Mutations in a minibinder against charged multivesicular body protein 1a

The target was charged multivesicular body protein 1a from Plagiorchiida, possibly a single domain of it.

Target sequence: MVSVVRKQKYRIQRDINALQLQNKRVTADIKKRAKDGRLDEAKILARELVNSRKAVSRLYAAGAHLDCIISELNYQATTSKLTNSIQSATSVMKSMSALMKVSP

Starting minibinder: NGEEELTEEEEREYRRFPEWEDRTDRRLSRKVRAAARALGLDEIPGLTPEEVEEIIEEVTADLLADAIVRYLAAL

Here is the predicted structure of the unmutated complex.
């Protein structure tokens, strides 16, 4: 259970890294086109960059939610395992399933 | 384009740009929200709070894209 959530966090971090690298390249392209006077092209790319940075922000938020789930699972395992642990694990798995289906 | 390596100046600009973009996004969002309130957008029958937020975000994103082009052109 915890290992599945950690795998999803790793995938999220990989996607963040890939988008941030792409964002650096797009930023340089916007600058070049803007300095060349190709403002309509620069605006199209700038709009794509805004959308991509929002996607990065959403991925960071998803990662933070997974961190909370991991902490709750560890807390349940160590301090309150005998109390409603099956119900808690089911609720976490349902929440994790919803997070794994987050796509535009 | 042709060079993949960033100069020291380009590296500094690339670090400062995300901070500027974040500040500018918040500033524009505040102004767009104020304009939306002044126009009574939240009082229009048939618009849900979610739809109002979508309008604010779309207008803000468009203004931010314009600002990004101007910022990078000036570097």
């Amino acid at each position: 259970m915890v290992s599945v959530v950690r795998k999803q966090k790793y995938r999220i971090q990989r996607d963040i890294n890939a988008l941030q690298l792409q964002n650096k390249r797009v930023t340089a392209d916007i600058k070049k086109r803007a300095k060349d006077g190709r403002l309509d092209e620069a605006k199209i790319l700038a709009r794509e960059l805004v959308n991509s940075r929002k996607a990065v922000s959403r991925l960071y938020a998803a990662g933070a939610h997974l961190d909370c789930i991991i902490s709750e699972l560890n807390y349940q395992a160590t301090t309150s395992k005998l109390t409603n642990s099956i119900q808690s694990a089911t609720s976490v798995m349902k929440s994790m399933s919803a997070l794994m289906k987050v796509s535009p | 384009n042709g060079e993949e390596e960033l100069t020291e100046e380009e590296e500094r600009e690339y670090r400062r740009f995300p901070e500027w973009e974040d500040r500018t996004d918040r500033r524009l969002s505040r102004k767009v929200r104020a304009a939306a309130r002044a126009l009574g957008l939240d009082e229009i029958p048939g618009l849900t709070p979610e739809e109002v937020e979508e309008i604010i975000e779309e207008v803000t994103a468009d203004l931010l894209a314009d600002a990004i082009v101007r910022y990078l052109a000036a570097l």

All structures and changes in binding described here were predicted by computation, and none was observed experimentally.

The starting minibinder served as the first template, meaning the best design so far. The first design introduced A61R in its second helix, where A61 had only grazed target R47, V50 and K54. Predicted binding was weaker. The arginine packed against target V50 and hydrogen-bonded to N51, but it also brought a positive charge near R47, and repulsion probably outweighed those gains.

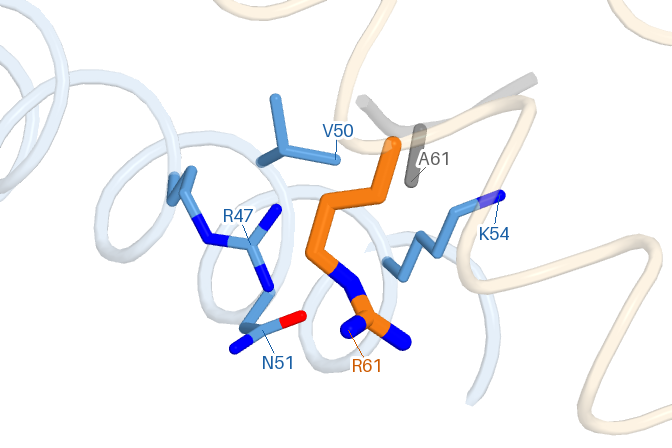
A61R beside target R47, V50, N51 and K54, with the old side chain in gray, the new one in orange and target residues in blue. Only one of the repeated predictions is pictured each time, with dashes for its possible hydrogen bonds; only those that persist from model to model count as bonds in the text.

E58D shortened a second-helix glutamate that formed a salt bridge with target R47. The mutation was predicted to be tolerated, and the template was retained. Aspartate kept the bridge, suggesting that the extra reach was unnecessary. Elsewhere, binder Y14 shifted from target K24 to A28, and binder A61 settled against target R47.

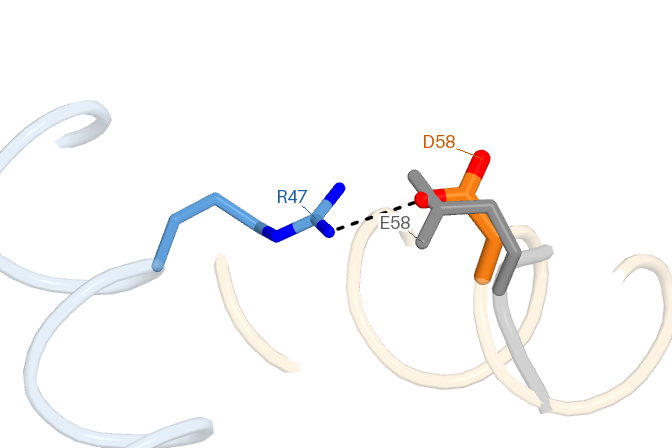
E58D with target R47.

D66Q removed the charge from a second-helix residue that both packed against target K43 and formed a salt bridge with it. Predicted affinity decreased. Glutamine preserved the packing but not the bridge, and binder A65 also lost contact with K43, although A61 gained contact with target R47. The lysine appeared to prefer an acidic partner here.

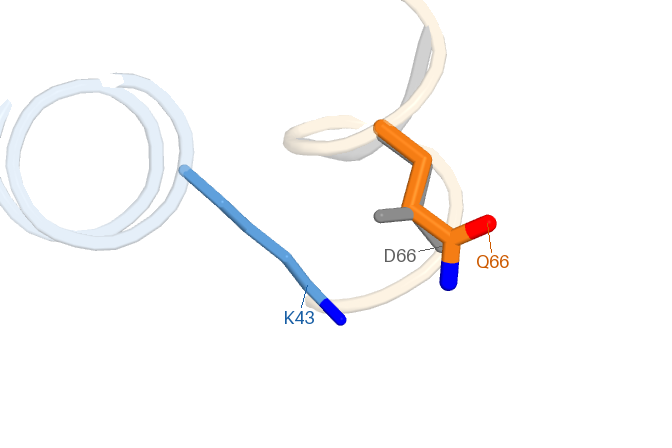
D66Q with target K43.

L72P replaced a leucine near the end of the second helix that lay against target T27, I30 and K31. It was predicted to impair binding severely. The complex could not be modelled reliably, so no new contacts could be assigned. Proline lacks both the nonpolar reach of leucine and a backbone amide hydrogen, and may have disrupted the packing and the helix together.

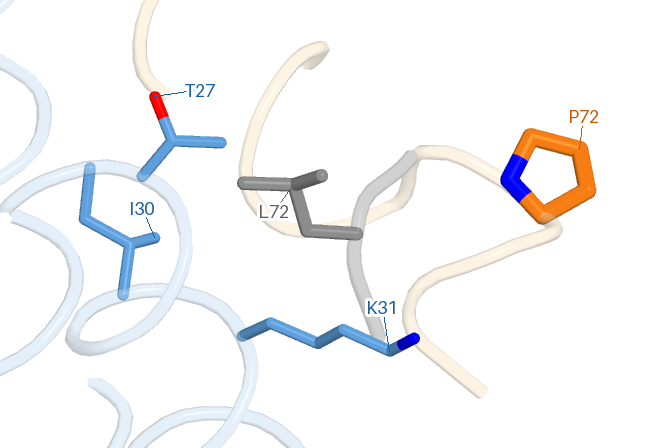
L72P, laid onto the template's pose, with target T27, I30 and K31.

I68L exchanged a second-helix isoleucine, which contacted target I30 and A46, for its isomer. Predicted binding was much weaker. Leucine still touched I30 but left A46 for target L49. Because size and hydrophobicity were essentially the same, the likely cause was shape, with the branch next to the backbone in isoleucine fitting this surface better.

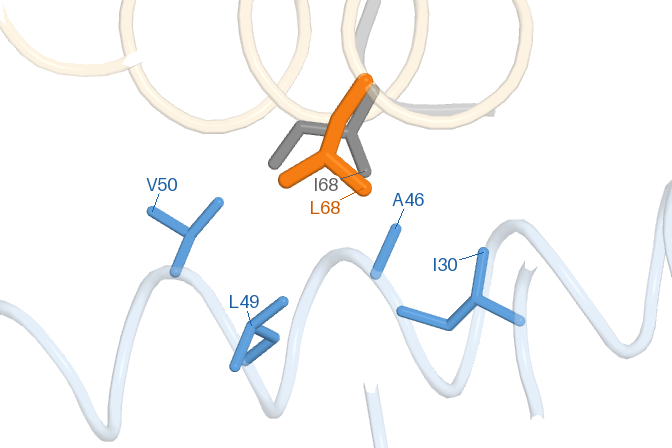
I68L among target I30, A46, L49 and V50.

In the first helix, E21W replaced a glutamate that packed against target R53 and paired with its charge. The mutation was computed to be favorable, and this design became the template. Tryptophan gave up the salt bridge but spread over target L49, V50 and R53, while binder F17 lost contact with target L49 and binder I68 with target I30. A partly nonpolar patch may have suited an uncharged residue better than a carboxylate.

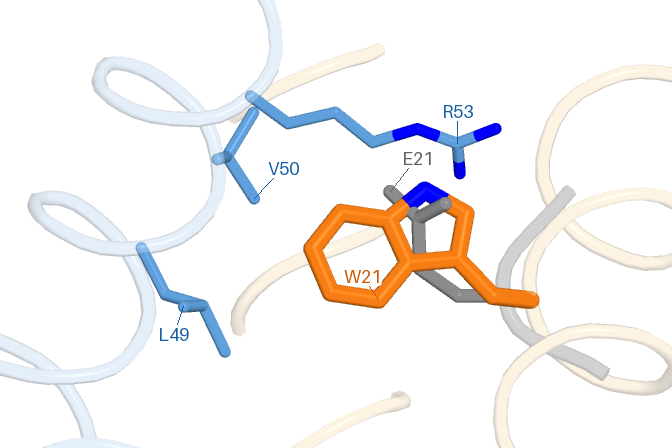
E21W with target L49, V50 and R53.

L6F enlarged a residue in the binder's N-terminal loop that had no persistent contact with the target. Predicted affinity was essentially unchanged, and the mutation was not kept. Phenylalanine found no lasting partner either, as expected for a position outside the interface.

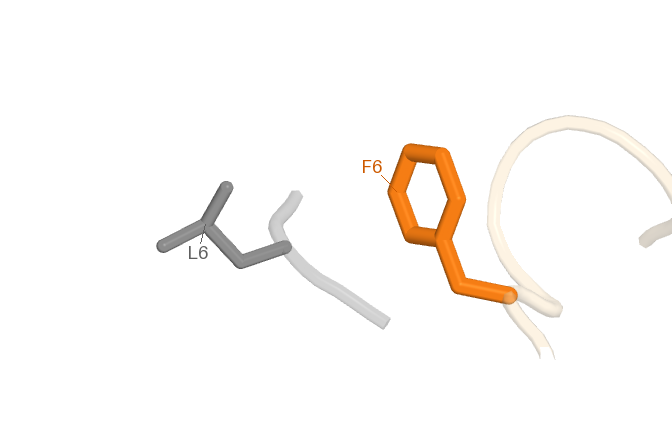
L6F, with the old binder laid onto the new pose and no target residue close enough to be drawn.

E58D was next applied to the W21 template, in which E58 still paired with target R47. The effect on predicted binding was negligible, and E58 was retained. Aspartate again maintained the salt bridge, and binder D62 formed another with the same arginine. Either length of acidic side chain seemed adequate.

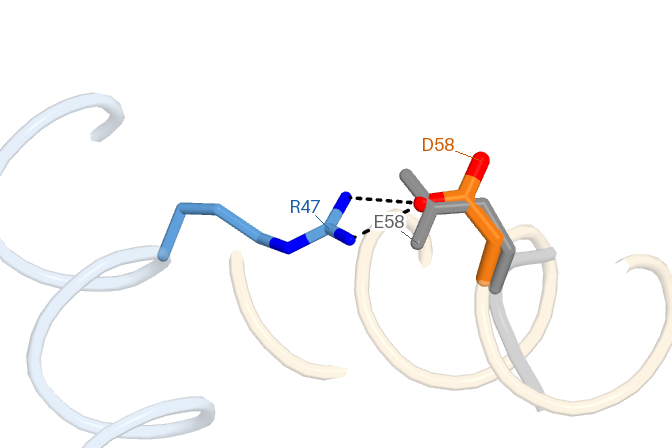
E58D in the W21 template, with target R47.

E58N placed a neutral amide at this same position, opposite target R47. It was predicted to be tolerated, leaving the template as it was. Asparagine replaced the salt bridge with a hydrogen bond to the arginine, which suggested that a polar partner sufficed and the charge itself was dispensable.

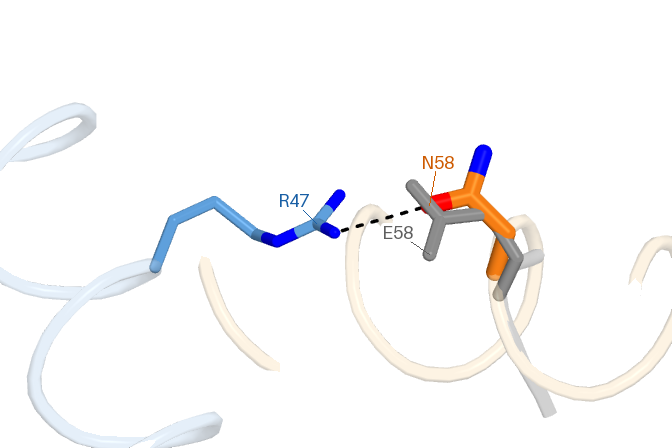
E58N with target R47.

A65W put a bulky ring in the middle of the second helix, where alanine nestled against target K43, A46 and R47. The mutation was predicted to be highly damaging. No dependable binding arrangement emerged. The binder and target helices approached closely here, and there was probably no room for tryptophan between them.

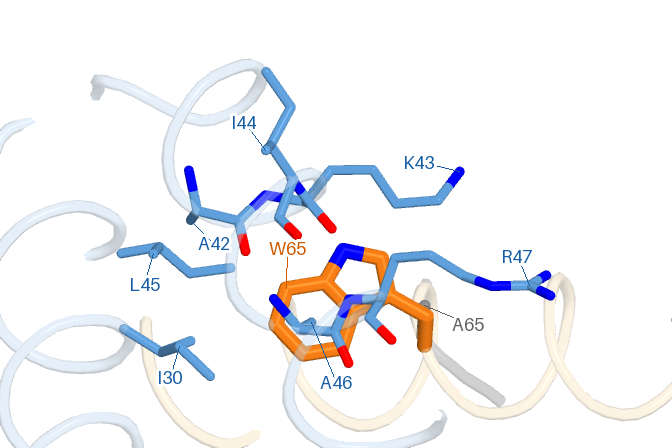
A65W, laid onto the template's pose, among target residues including K43, A46 and R47.

A73R altered the end of the second helix, where the alanine backbone hydrogen-bonded to target K35. Predicted binding stayed about the same, and the mutation was not adopted. Arginine preserved that bond, packed against target A34 and L39, and hydrogen-bonded to the A34 backbone. The added contacts brought no clear benefit, perhaps because ordering a long, flexible side chain offset them.

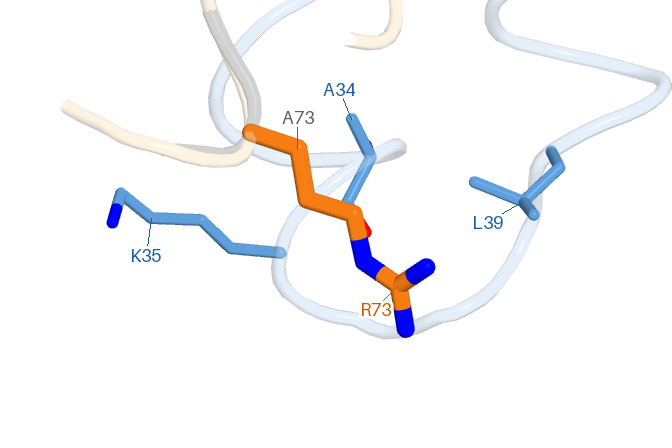
A73R with target A34, K35 and L39.

V69L lengthened a second-helix residue that rested on target A42 and K43. Predicted affinity decreased sharply. Leucine kept contact with K43 but not A42, and the backbone hydrogen bond from binder A73 to target K35 disappeared, although binder Y14 gained contact with target T27. The longer side chain probably fitted poorly and displaced the end of the helix.

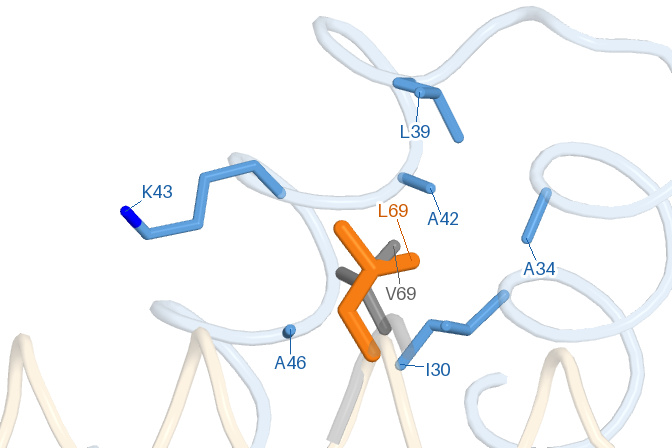
V69L among target I30, A34, L39, A42, K43 and A46.

P18N replaced a first-helix proline that made no consistent contact with the target. It was predicted to improve binding, and the design carrying both N18 and W21 became the template. Asparagine hydrogen-bonded to target R53. Binder E11 and D62 also gained salt bridges with target K24 and R47, respectively, and binder Y14 packed against target T27. The benefit may have come from the new hydrogen bond, from a more regular helix without proline, or from both.

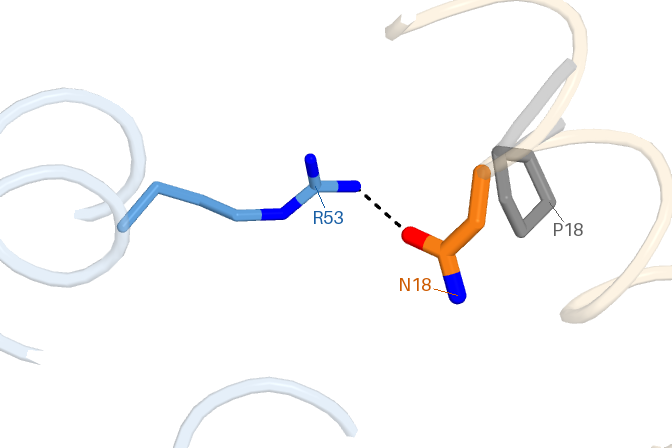
P18N with target R53.

E3P fell in the N-terminal loop, at a glutamate with no lasting partner on the target. Predicted affinity showed no clear change, and E3 was kept. Proline touched target R25, but a contact made by a presumably mobile tail seemed to contribute little.

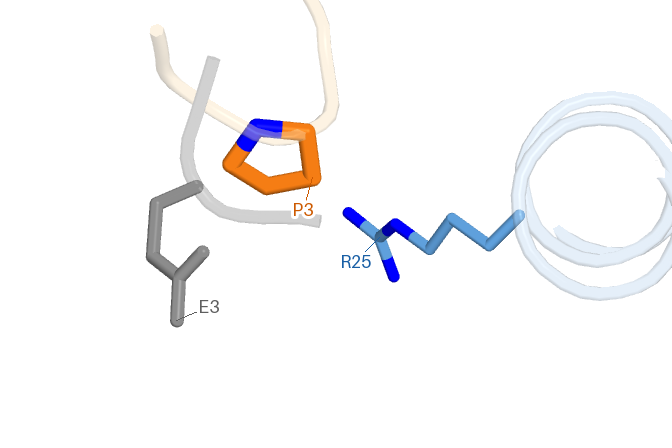
E3P with target R25.

A61P returned to the second-helix alanine that lightly brushed target R47, V50 and K54. The mutation was computed to be unfavorable and was discarded. Proline made the same faint contacts, while the salt bridge between binder E58 and target R47 was lost. Since E58N had been tolerated without that bridge, distortion of the helix was the likelier explanation.

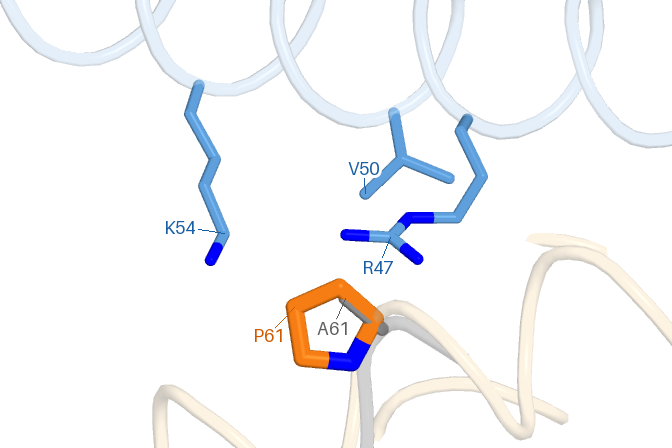
A61P with target R47, V50 and K54.

W21A removed the first-helix ring that covered target L49, V50 and R53. It was predicted to be tolerated, and the template kept W21. Alanine made only marginal contact with R53, but binder I68 regained target I30 and binder Y14 hydrogen-bonded to the backbone of target K24. These adjustments may have compensated. The ring was thus dispensable with N18 present, and the earlier gain from E21W may have owed something to removing the glutamate.

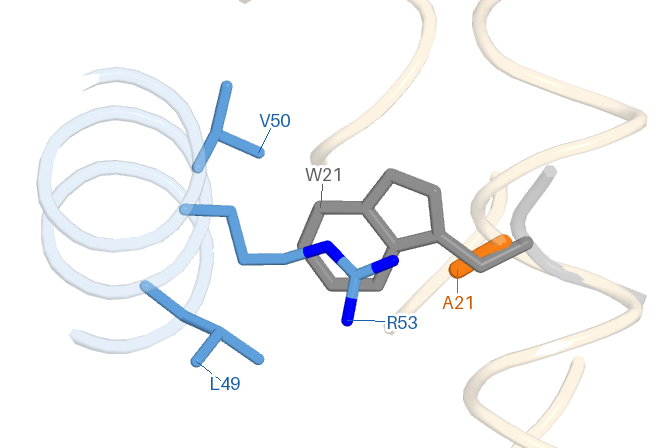
W21A with target L49, V50 and R53.

L6Q made a polar residue of the loop leucine, which in this template just skimmed target K24. Predicted binding was about equal, and the mutation was not taken forward. Glutamine had no persistent target contact, consistent with the indifference of this position to phenylalanine.

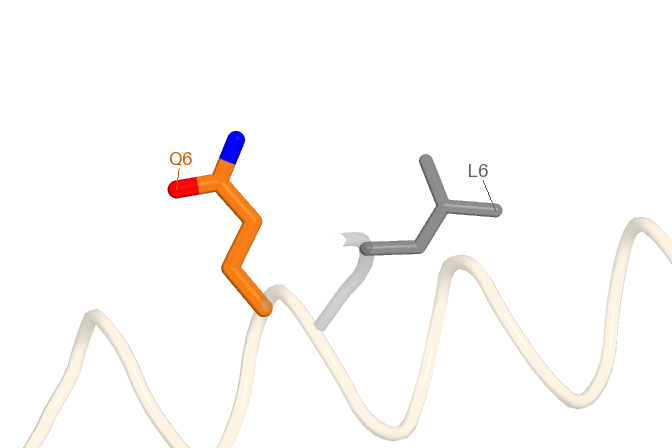
L6Q, with the old binder laid onto the new pose and no target residue near enough to be shown.

The best design overall carried P18N and E21W. Its predicted binding was much stronger than that of the starting minibinder, and its interface was modelled with confidence.

Final minibinder: NGEEELTEEEEREYRRFNEWWDRTDRRLSRKVRAAARALGLDEIPGLTPEEVEEIIEEVTADLLADAIVRYLAAL

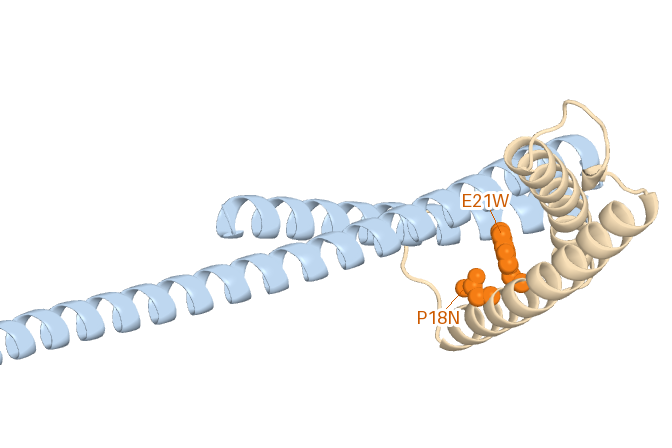
The final complex, with the target in pale blue, the binder in pale orange and the side chains changed by P18N and E21W as orange spheres.

Overall, the predictions favored a closely fitted nonpolar face on the binder's second helix. This comprised a small A65 against target K43, A46 and R47, the β-branched I68 and V69 against target A46 and A42, and L72 across target T27, I30 and K31. Around this core, the target's basic residues were met by acidic or polar partners. The charge of binder D66 opposite target K43 appeared to matter, whereas glutamate, aspartate or asparagine served at binder position 58. In the first helix, the predictions favored asparagine over proline at position 18, beside target R53, and tryptophan over glutamate at position 21, where alanine did about as well once N18 was present.

The changes predicted to be damaging, and so best avoided, were bulk at binder position 65, leucine at 68 or 69, proline at 61 or 72, loss of the acid at 66, and arginine at 61 near target R47. Mutations in the N-terminal loop and extra side-chain contacts at position 73 offered no clear predicted gain.